The target is a DUF3558 domain-containing protein from Nocardia cyriacigeorgica.

Target sequence: MRSPRKFLATAVIAAAALTVAGCESDEGIPASSPTSSSTTAATTTATEPARPDLAGLPTCDAIADRLGRPELTGGTQTDHDPAGYNGRGVYRVCAWKSGTADVEAGVMRYPAEPLVDAGFTNMMMLCPGEAAPPIGIAQRAAFCESTRKPECGVFLDQGTAFIDVSWGRDEAADPAVCQADVIAVATATSELVG

Starting minibinder sequence: QLEEVAPYYSSKLSALRYLILLQVDYVLSLIEQIEKESKKENSNEEKIKELIEELIKAIETLIKLYEMYFKQKEKEEEEAENQ

Structure prediction before any mutation:
Amino acid sequence: MRSPRKFLATAVIAAAALTVAGCESDEGIPASSPTSSSTTAATTTATEPARPDLAGLPTCDAIADRLGRPELTGGTQTDHDPAGYNGRGVYRVCAWKSGTADVEAGVMRYPAEPLVDAGFTNMMMLCPGEAAPPIGIAQRAAFCESTRKPECGVFLDQGTAFIDVSWGRDEAADPAVCQADVIAVATATSELVG
Amino acid sequence: QLEEVAPYYSSKLSALRYLILLQVDYVLSLIEQIEKESKKENSNEEKIKELIEELIKAIETLIKLYEMYFKQKEKEEEEAENQ
């Protein structure tokens, strides 16, 4: 890593460009009531997307139940509403520590797709890896590998949702097995998130 | 900051990735607020100045988080090689 400040400048520039593009949208008063014709909904959808709420995210129990894996027992669900950090997304972290594996699934829902795109791009810089095959209903995915503990990870860009899955274990596994494990969790999470 | 969130994650790297994502969102929200205020007919120059000052601080914090992340990653790589 040669220059972390250049990564930051790149991320800020990308975010500014996306914000400027959004601001060029024709933003008339949202009360275009004269469109009582049945097609009005198509013209107002980009003006002010609803703030996401935590109730719309799958519970950690739902993810675990869908997979039925012994590693996904005794999980901890942690919810964050980053409004206290002046952010606009909502985030749920699922952590399962089973004694044989440390599994984590994080879901962040944003009001807009460019925020997810920025988050996905940033994560590829933090943990570069190969593109992953299509996973669940996500638009794109990329693998990530950590060295602290034999661990595979995968990030998903799913429109207004960002999904981050990791599966750590005490002993190294065949990379294909490691990737299959995170793909399974990511698939279930992706399908439940919608 | 890190100590507040670290217990909820499987590793320090995972917690740092989360903090970085939150900080990126915060930086983006500040940029949006500056842009919205700048487009008002009676834009408040003092508010814009305060937002810019906060944005600089937020970016400095983000840089520190990146440095912490890569330092921790390098440390864990060295520990893995010694085992």

Every structure and outcome here is a computed prediction, with no experiment to confirm it.

Q: Weaker or stronger: the binder with phenylalanine in place of Tyr9?

A: Neither, by prediction. This loop tyrosine rests against the target's Val93. Phenylalanine keeps that contact and adds target Tyr91, so the hydroxyl seems dispensable here. The starting design remains the parent, the best design so far.

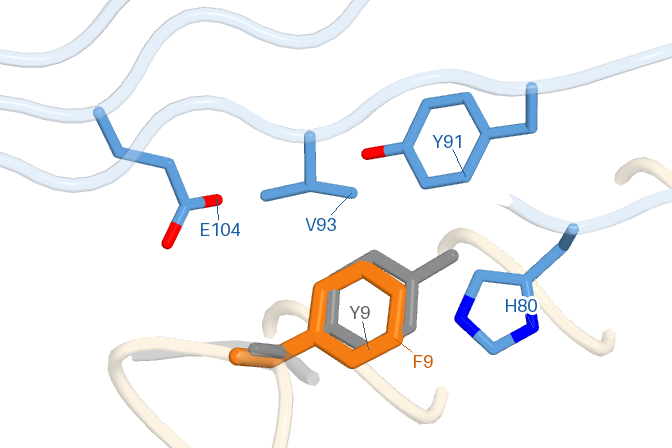
Phenylalanine (orange) in place of Tyr9 (gray), with target His80, Tyr91, Val93 and Glu104 (blue). In every panel, a dashed line is a polar contact in that particular model; some don't hold up in repeat predictions, and the text doesn't count them.

Q: Do phenylalanine in place of Leu22 and tyrosine in place of Val24 disrupt the binder's association with the target?

A: No, predicted association is unaffected. Position 22 trades target Pro82 for Tyr91, while position 24 goes from grazing target Asn122 to leaning on Ala118. The larger rings rearrange contacts without net benefit, and the parent stays.

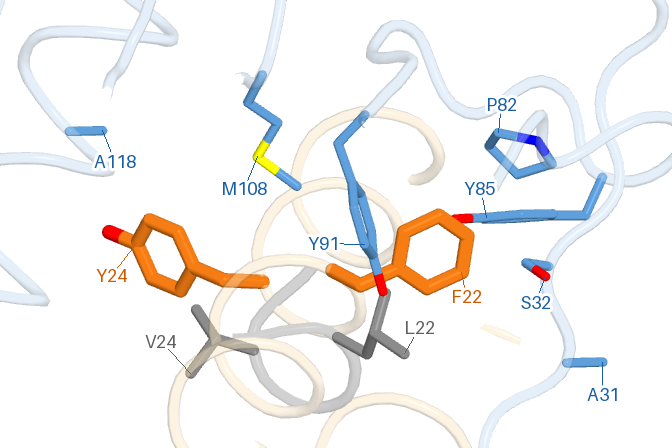
Phenylalanine in place of Leu22 and tyrosine in place of Val24, with target Pro82, Tyr91 and Ala118.

Q: Up, down or flat: how do tryptophan in place of Lys39 and alanine in place of Ile59 affect binding?

A: Flat, in the model. Neither residue at position 39 steadily touches the target. Alanine gives up Ile59's contact with target Val12, which suggests that contact matters little. Neither substitution is kept.

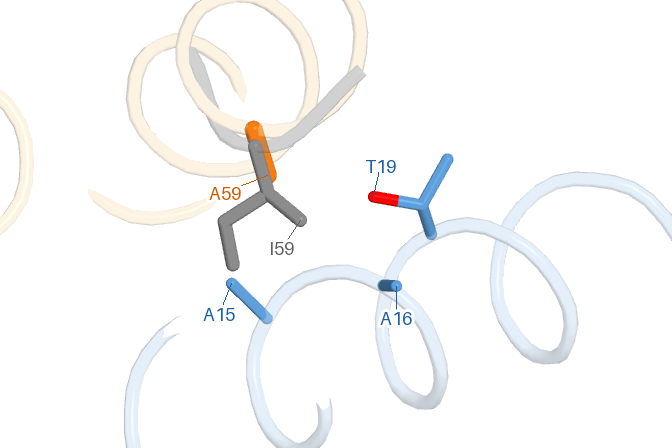
Alanine in place of Ile59, with target Ala15, Ala16 and Thr19.

Q: Leucine in place of Tyr18 and asparagine in place of Leu21: keep or toss?

A: Toss; predicted binding worsens. In the parent, Tyr18 hydrogen-bonds to target His80 and lies against Tyr91, while Leu21 nestles among target Gly119, Met123 and Phe162. The candidate cannot be placed reliably. Losing the ring or putting a polar amide in a greasy patch could each be responsible.

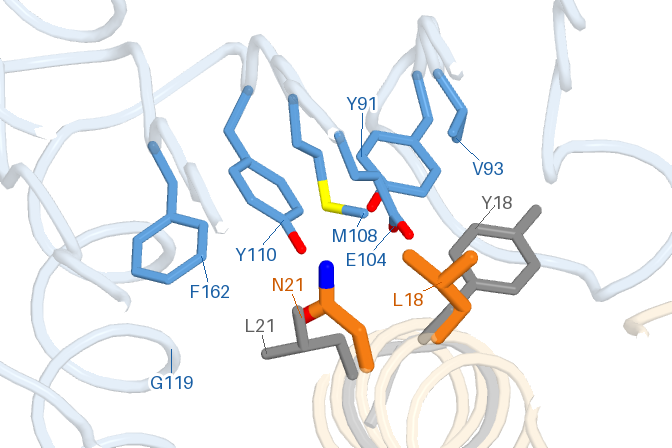
Leucine in place of Tyr18 and asparagine in place of Leu21, overlaid on the parent's pose, with target Tyr91, Gly119 and Phe162.

Q: Is the candidate with leucine in place of Ser29 and isoleucine in place of Tyr69 an improvement over the parent?

A: No, it is predicted to be a large step backward. Ser29 only brushes target Asn86, but Tyr69 presses on target Leu126 and hydrogen-bonds to its backbone. Isoleucine lacks that reach, although with paired substitutions and no dependable pose, the cause stays open.

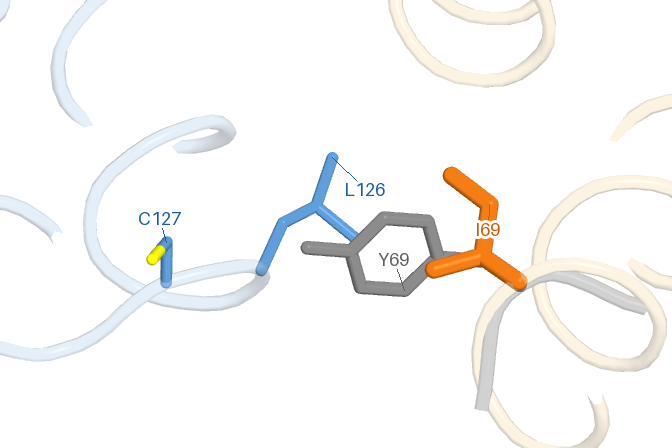
Isoleucine in place of Tyr69, overlaid on the parent's pose, with target Leu126 and Cys127.

Q: Are valine in place of Leu22 and tyrosine in place of Ser29 favourable or unfavourable for binding?

A: Favourable, as modelled. Position 22 moves from target Pro82 to Tyr85, and Tyr29 settles against target Arg88, which also gains a salt bridge with binder Asp25. Aromatic rings pair well with arginine's flat, charged tip, though either substitution could drive the gain. Both pass into the new parent.

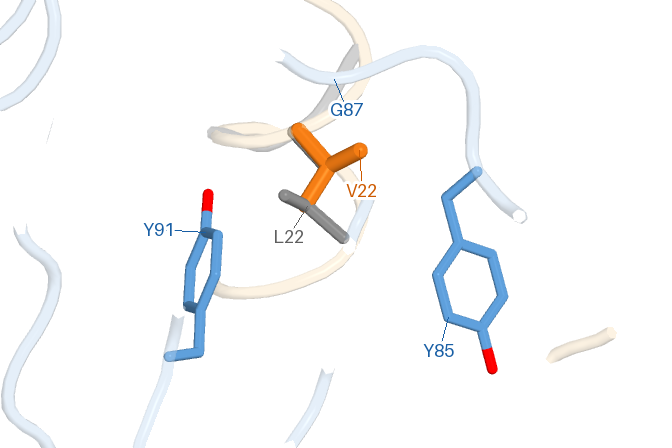
Valine in place of Leu22, with target Tyr85, Gly87 and Tyr91.

Q: Weaker or stronger: the binder with arginine in place of Phe70 and aspartate in place of Glu76?

A: Stronger, by prediction, and both are carried forward. Phe70's contact with target Leu126 and Glu76's salt bridge to target Arg148 disappear, and the replacements hardly engage the target. The benefit may come from the shifted pose, in which binder Arg17 reaches target Phe155 and forms a salt bridge with Asp164.

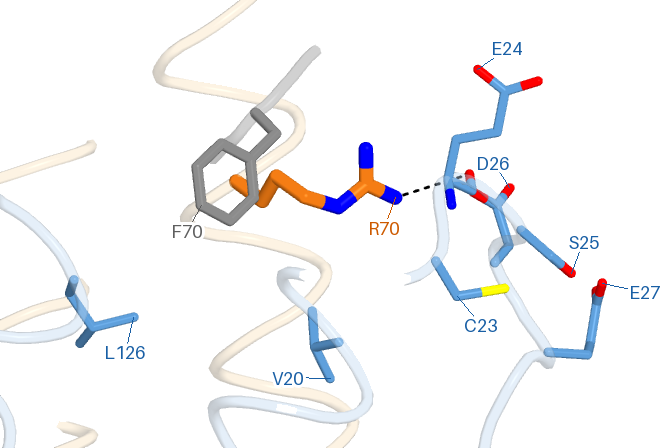
Arginine in place of Phe70, with target Val20, Cys23, Glu24 and Leu126.

Q: Does methionine in place of Tyr26 disrupt association with the target?

A: Yes, modelled association suffers, so the parent stays. Methionine keeps tyrosine's contact with target Asn86 and adds Tyr85. The cost may lie elsewhere, as binder Val24 and Leu28 lose their hold on the target's Ala9 and Ile13 patch.

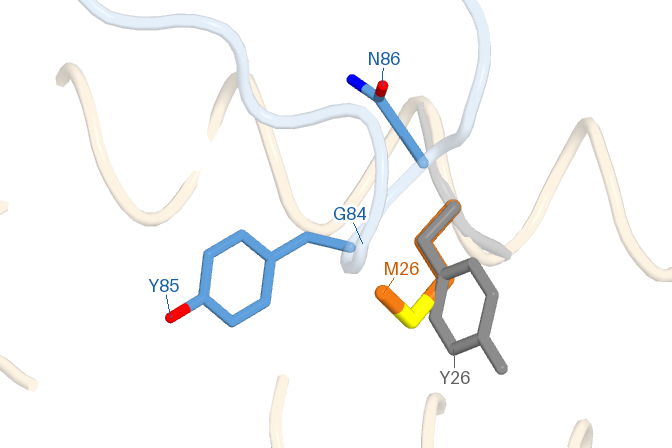
Methionine in place of Tyr26, with target Gly84, Tyr85 and Asn86.

Q: Up, down or flat: how does methionine in place of Gln1 affect binding?

A: Sharply down, in the prediction. Gln1 sits against target Tyr85, whereas methionine finds no steady partner. The binder also shifts, and its Tyr9 leaves target His80 and Tyr91. This may loosen that end of the interface, and Gln1 stays.

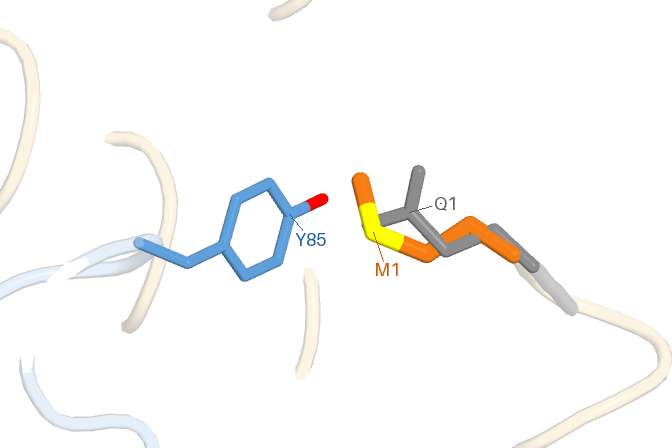
Methionine in place of Gln1, with target Tyr85.

Q: Threonine in place of Ser14 and alanine in place of Glu54: keep or toss?

A: Toss; computed binding is far worse, and no trustworthy pose emerges. Ser14 hydrogen-bonds to target Glu104, while Glu54 has no steady target contact. Threonine's extra methyl may crowd that bond, but an effect of the alanine cannot be excluded.

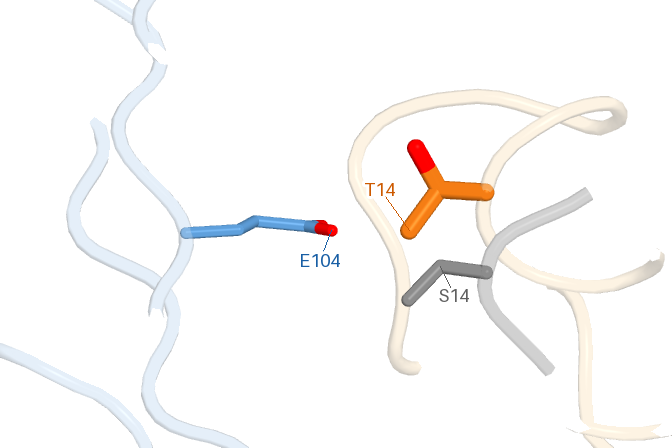
Threonine in place of Ser14, with target Glu104.

Q: Is methionine in place of Tyr18 an improvement over the parent?

A: No, it is a big step backward in predicted binding. Methionine retains tyrosine's contacts with target Tyr91 and Met108 but loses His80. Together with the earlier leucine candidate, this suggests the site wants a broad aromatic ring, and greasiness alone is insufficient.

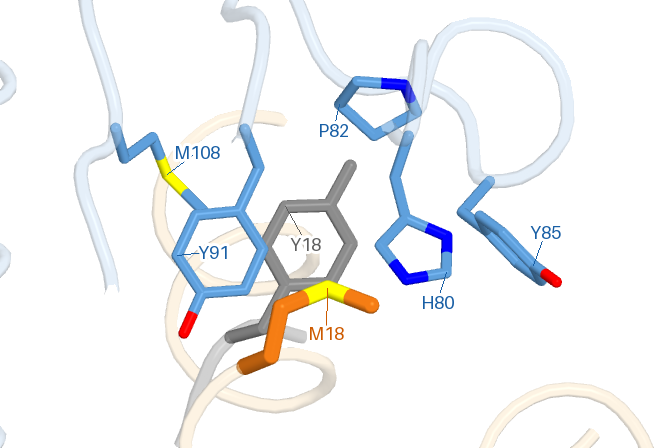
Methionine in place of Tyr18, with target His80, Tyr91 and Met108.

Q: Is tryptophan in place of Arg17 favourable or unfavourable for binding?

A: Strongly unfavourable, as modelled, so Arg17 stays. Arginine lies along target Met123 and Phe155 and pairs its charge with Asp164. Bulky, neutral tryptophan cannot make that salt bridge, a plausible explanation, though the candidate's placement is uncertain.

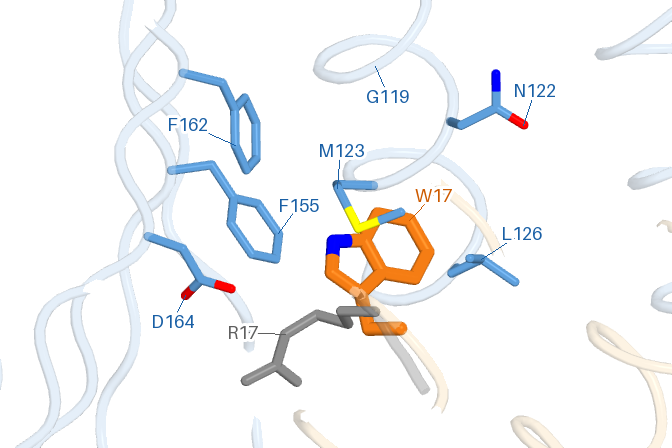
Tryptophan in place of Arg17, overlaid on the parent's pose, with target Met123, Phe155 and Asp164.

Q: Weaker or stronger: the binder with lysine in place of Ile31?

A: Stronger, by prediction, and this candidate becomes the parent. Position 31 moves from target Ala9 to Val12, while other contacts with the target's N-terminal stretch are both gained and lost. Lysine shows no salt bridge, and the contacts do not clearly explain the gain.

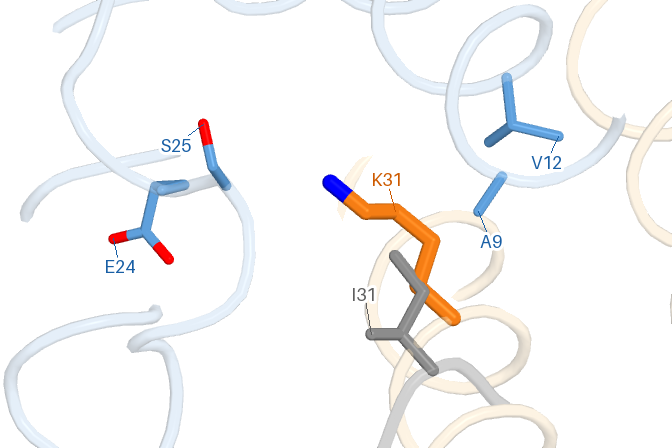
Lysine in place of Ile31, with target Ala9, Val12 and Glu24.

Q: Does arginine in place of Lys31 disrupt association with the target?

A: No, association is expected to be about the same. Arginine exchanges the contact with target Val12 for a salt bridge to target Glu24. An added charge pair does not guarantee a better design, and lysine stays.

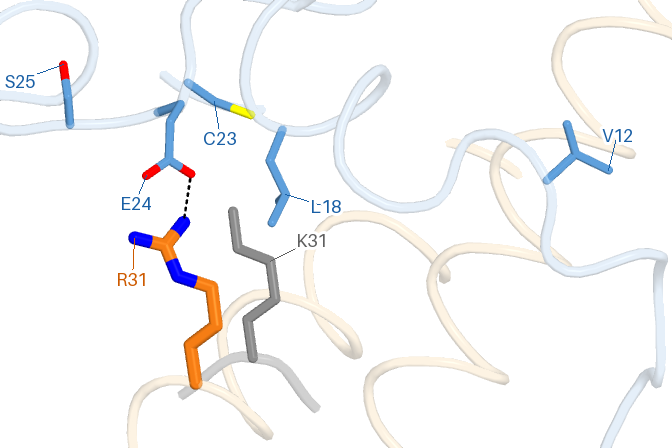
Arginine in place of Lys31, with target Val12 and Glu24.

Q: Up, down or flat: how does valine in place of Tyr69 affect binding?

A: Far down, in the model, so tyrosine stays. Both residues touch target Leu126, so that contact alone does not explain the drop. Valine, like the earlier isoleucine, is smaller and branches near the backbone, and may cover the leucine less well.

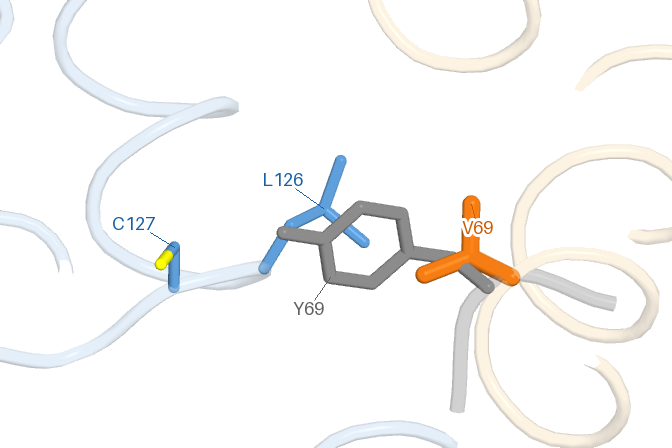
Valine in place of Tyr69, with target Leu126 and Cys127.

Q: Phenylalanine in place of Tyr9, on the current parent: keep or toss?

A: Keep; predicted binding improves. Tyr9 now hydrogen-bonds to target His80 and touches Tyr91 and Val93. Phenylalanine swaps that bond for packing against His80 and keeps the other contacts, while binder Glu4 and Val5 gain contacts with target Tyr85. This substitution is neutral in the starting design, so its value apparently depends on the surrounding interface.

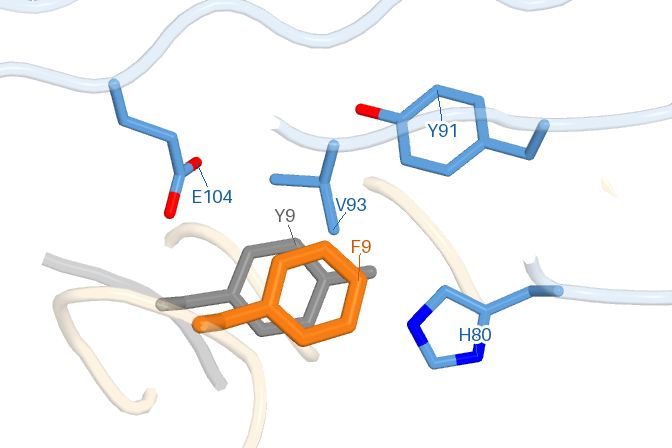
Phenylalanine in place of Tyr9, with target His80, Tyr91, Val93 and Glu104.

That candidate is the best overall, with predicted binding far better than the start's. It carries Phe9, Val22, Tyr29, Lys31, Arg70 and Asp76.

Final sequence: QLEEVAPYFSSKLSALRYLILVQVDYVLYLKEQIEKESKKENSNEEKIKELIEELIKAIETLIKLYEMYRKQKEKDEEEAENQ

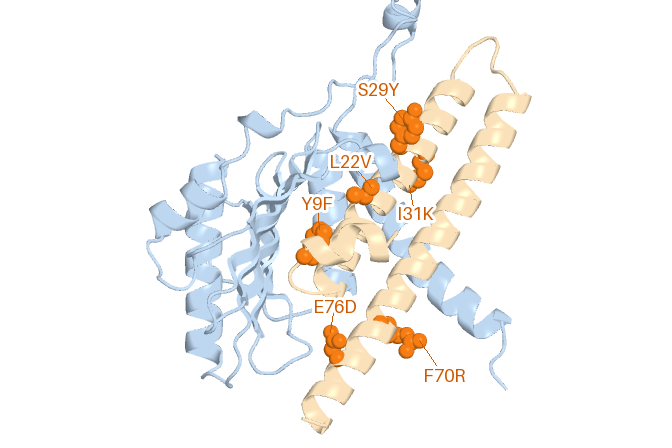
The final complex, with the target pale blue, the binder pale orange and side chains that differ from the start as orange spheres.

For this target, the predictions favour an interface centred on the binder's second helix. It offers a small hydrogen-bonding Ser14 to target Glu104, a long, positive Arg17 to Asp164, an aromatic Tyr18 to His80 and Tyr91, and a hydrophobic Leu21 to Met123 and Phe162. Further along, compact Val22 meets target Pro82 and Tyr85, while acidic Asp25 and Glu32 and aromatic Tyr29 surround target Arg88. Binder position 31 does well with lysine or arginine.

Around that core, the predictions favour binder Gln1 against target Tyr85, Phe9 against His80, Tyr91 and Val93, Tyr26 against Asn86, and Tyr69 against Leu126. They argue against methionine at binder positions 1, 18 or 26, tryptophan at 17, and small branched residues at 69. Threonine at 14 and asparagine at 21 also look risky, though each is seen only alongside another substitution.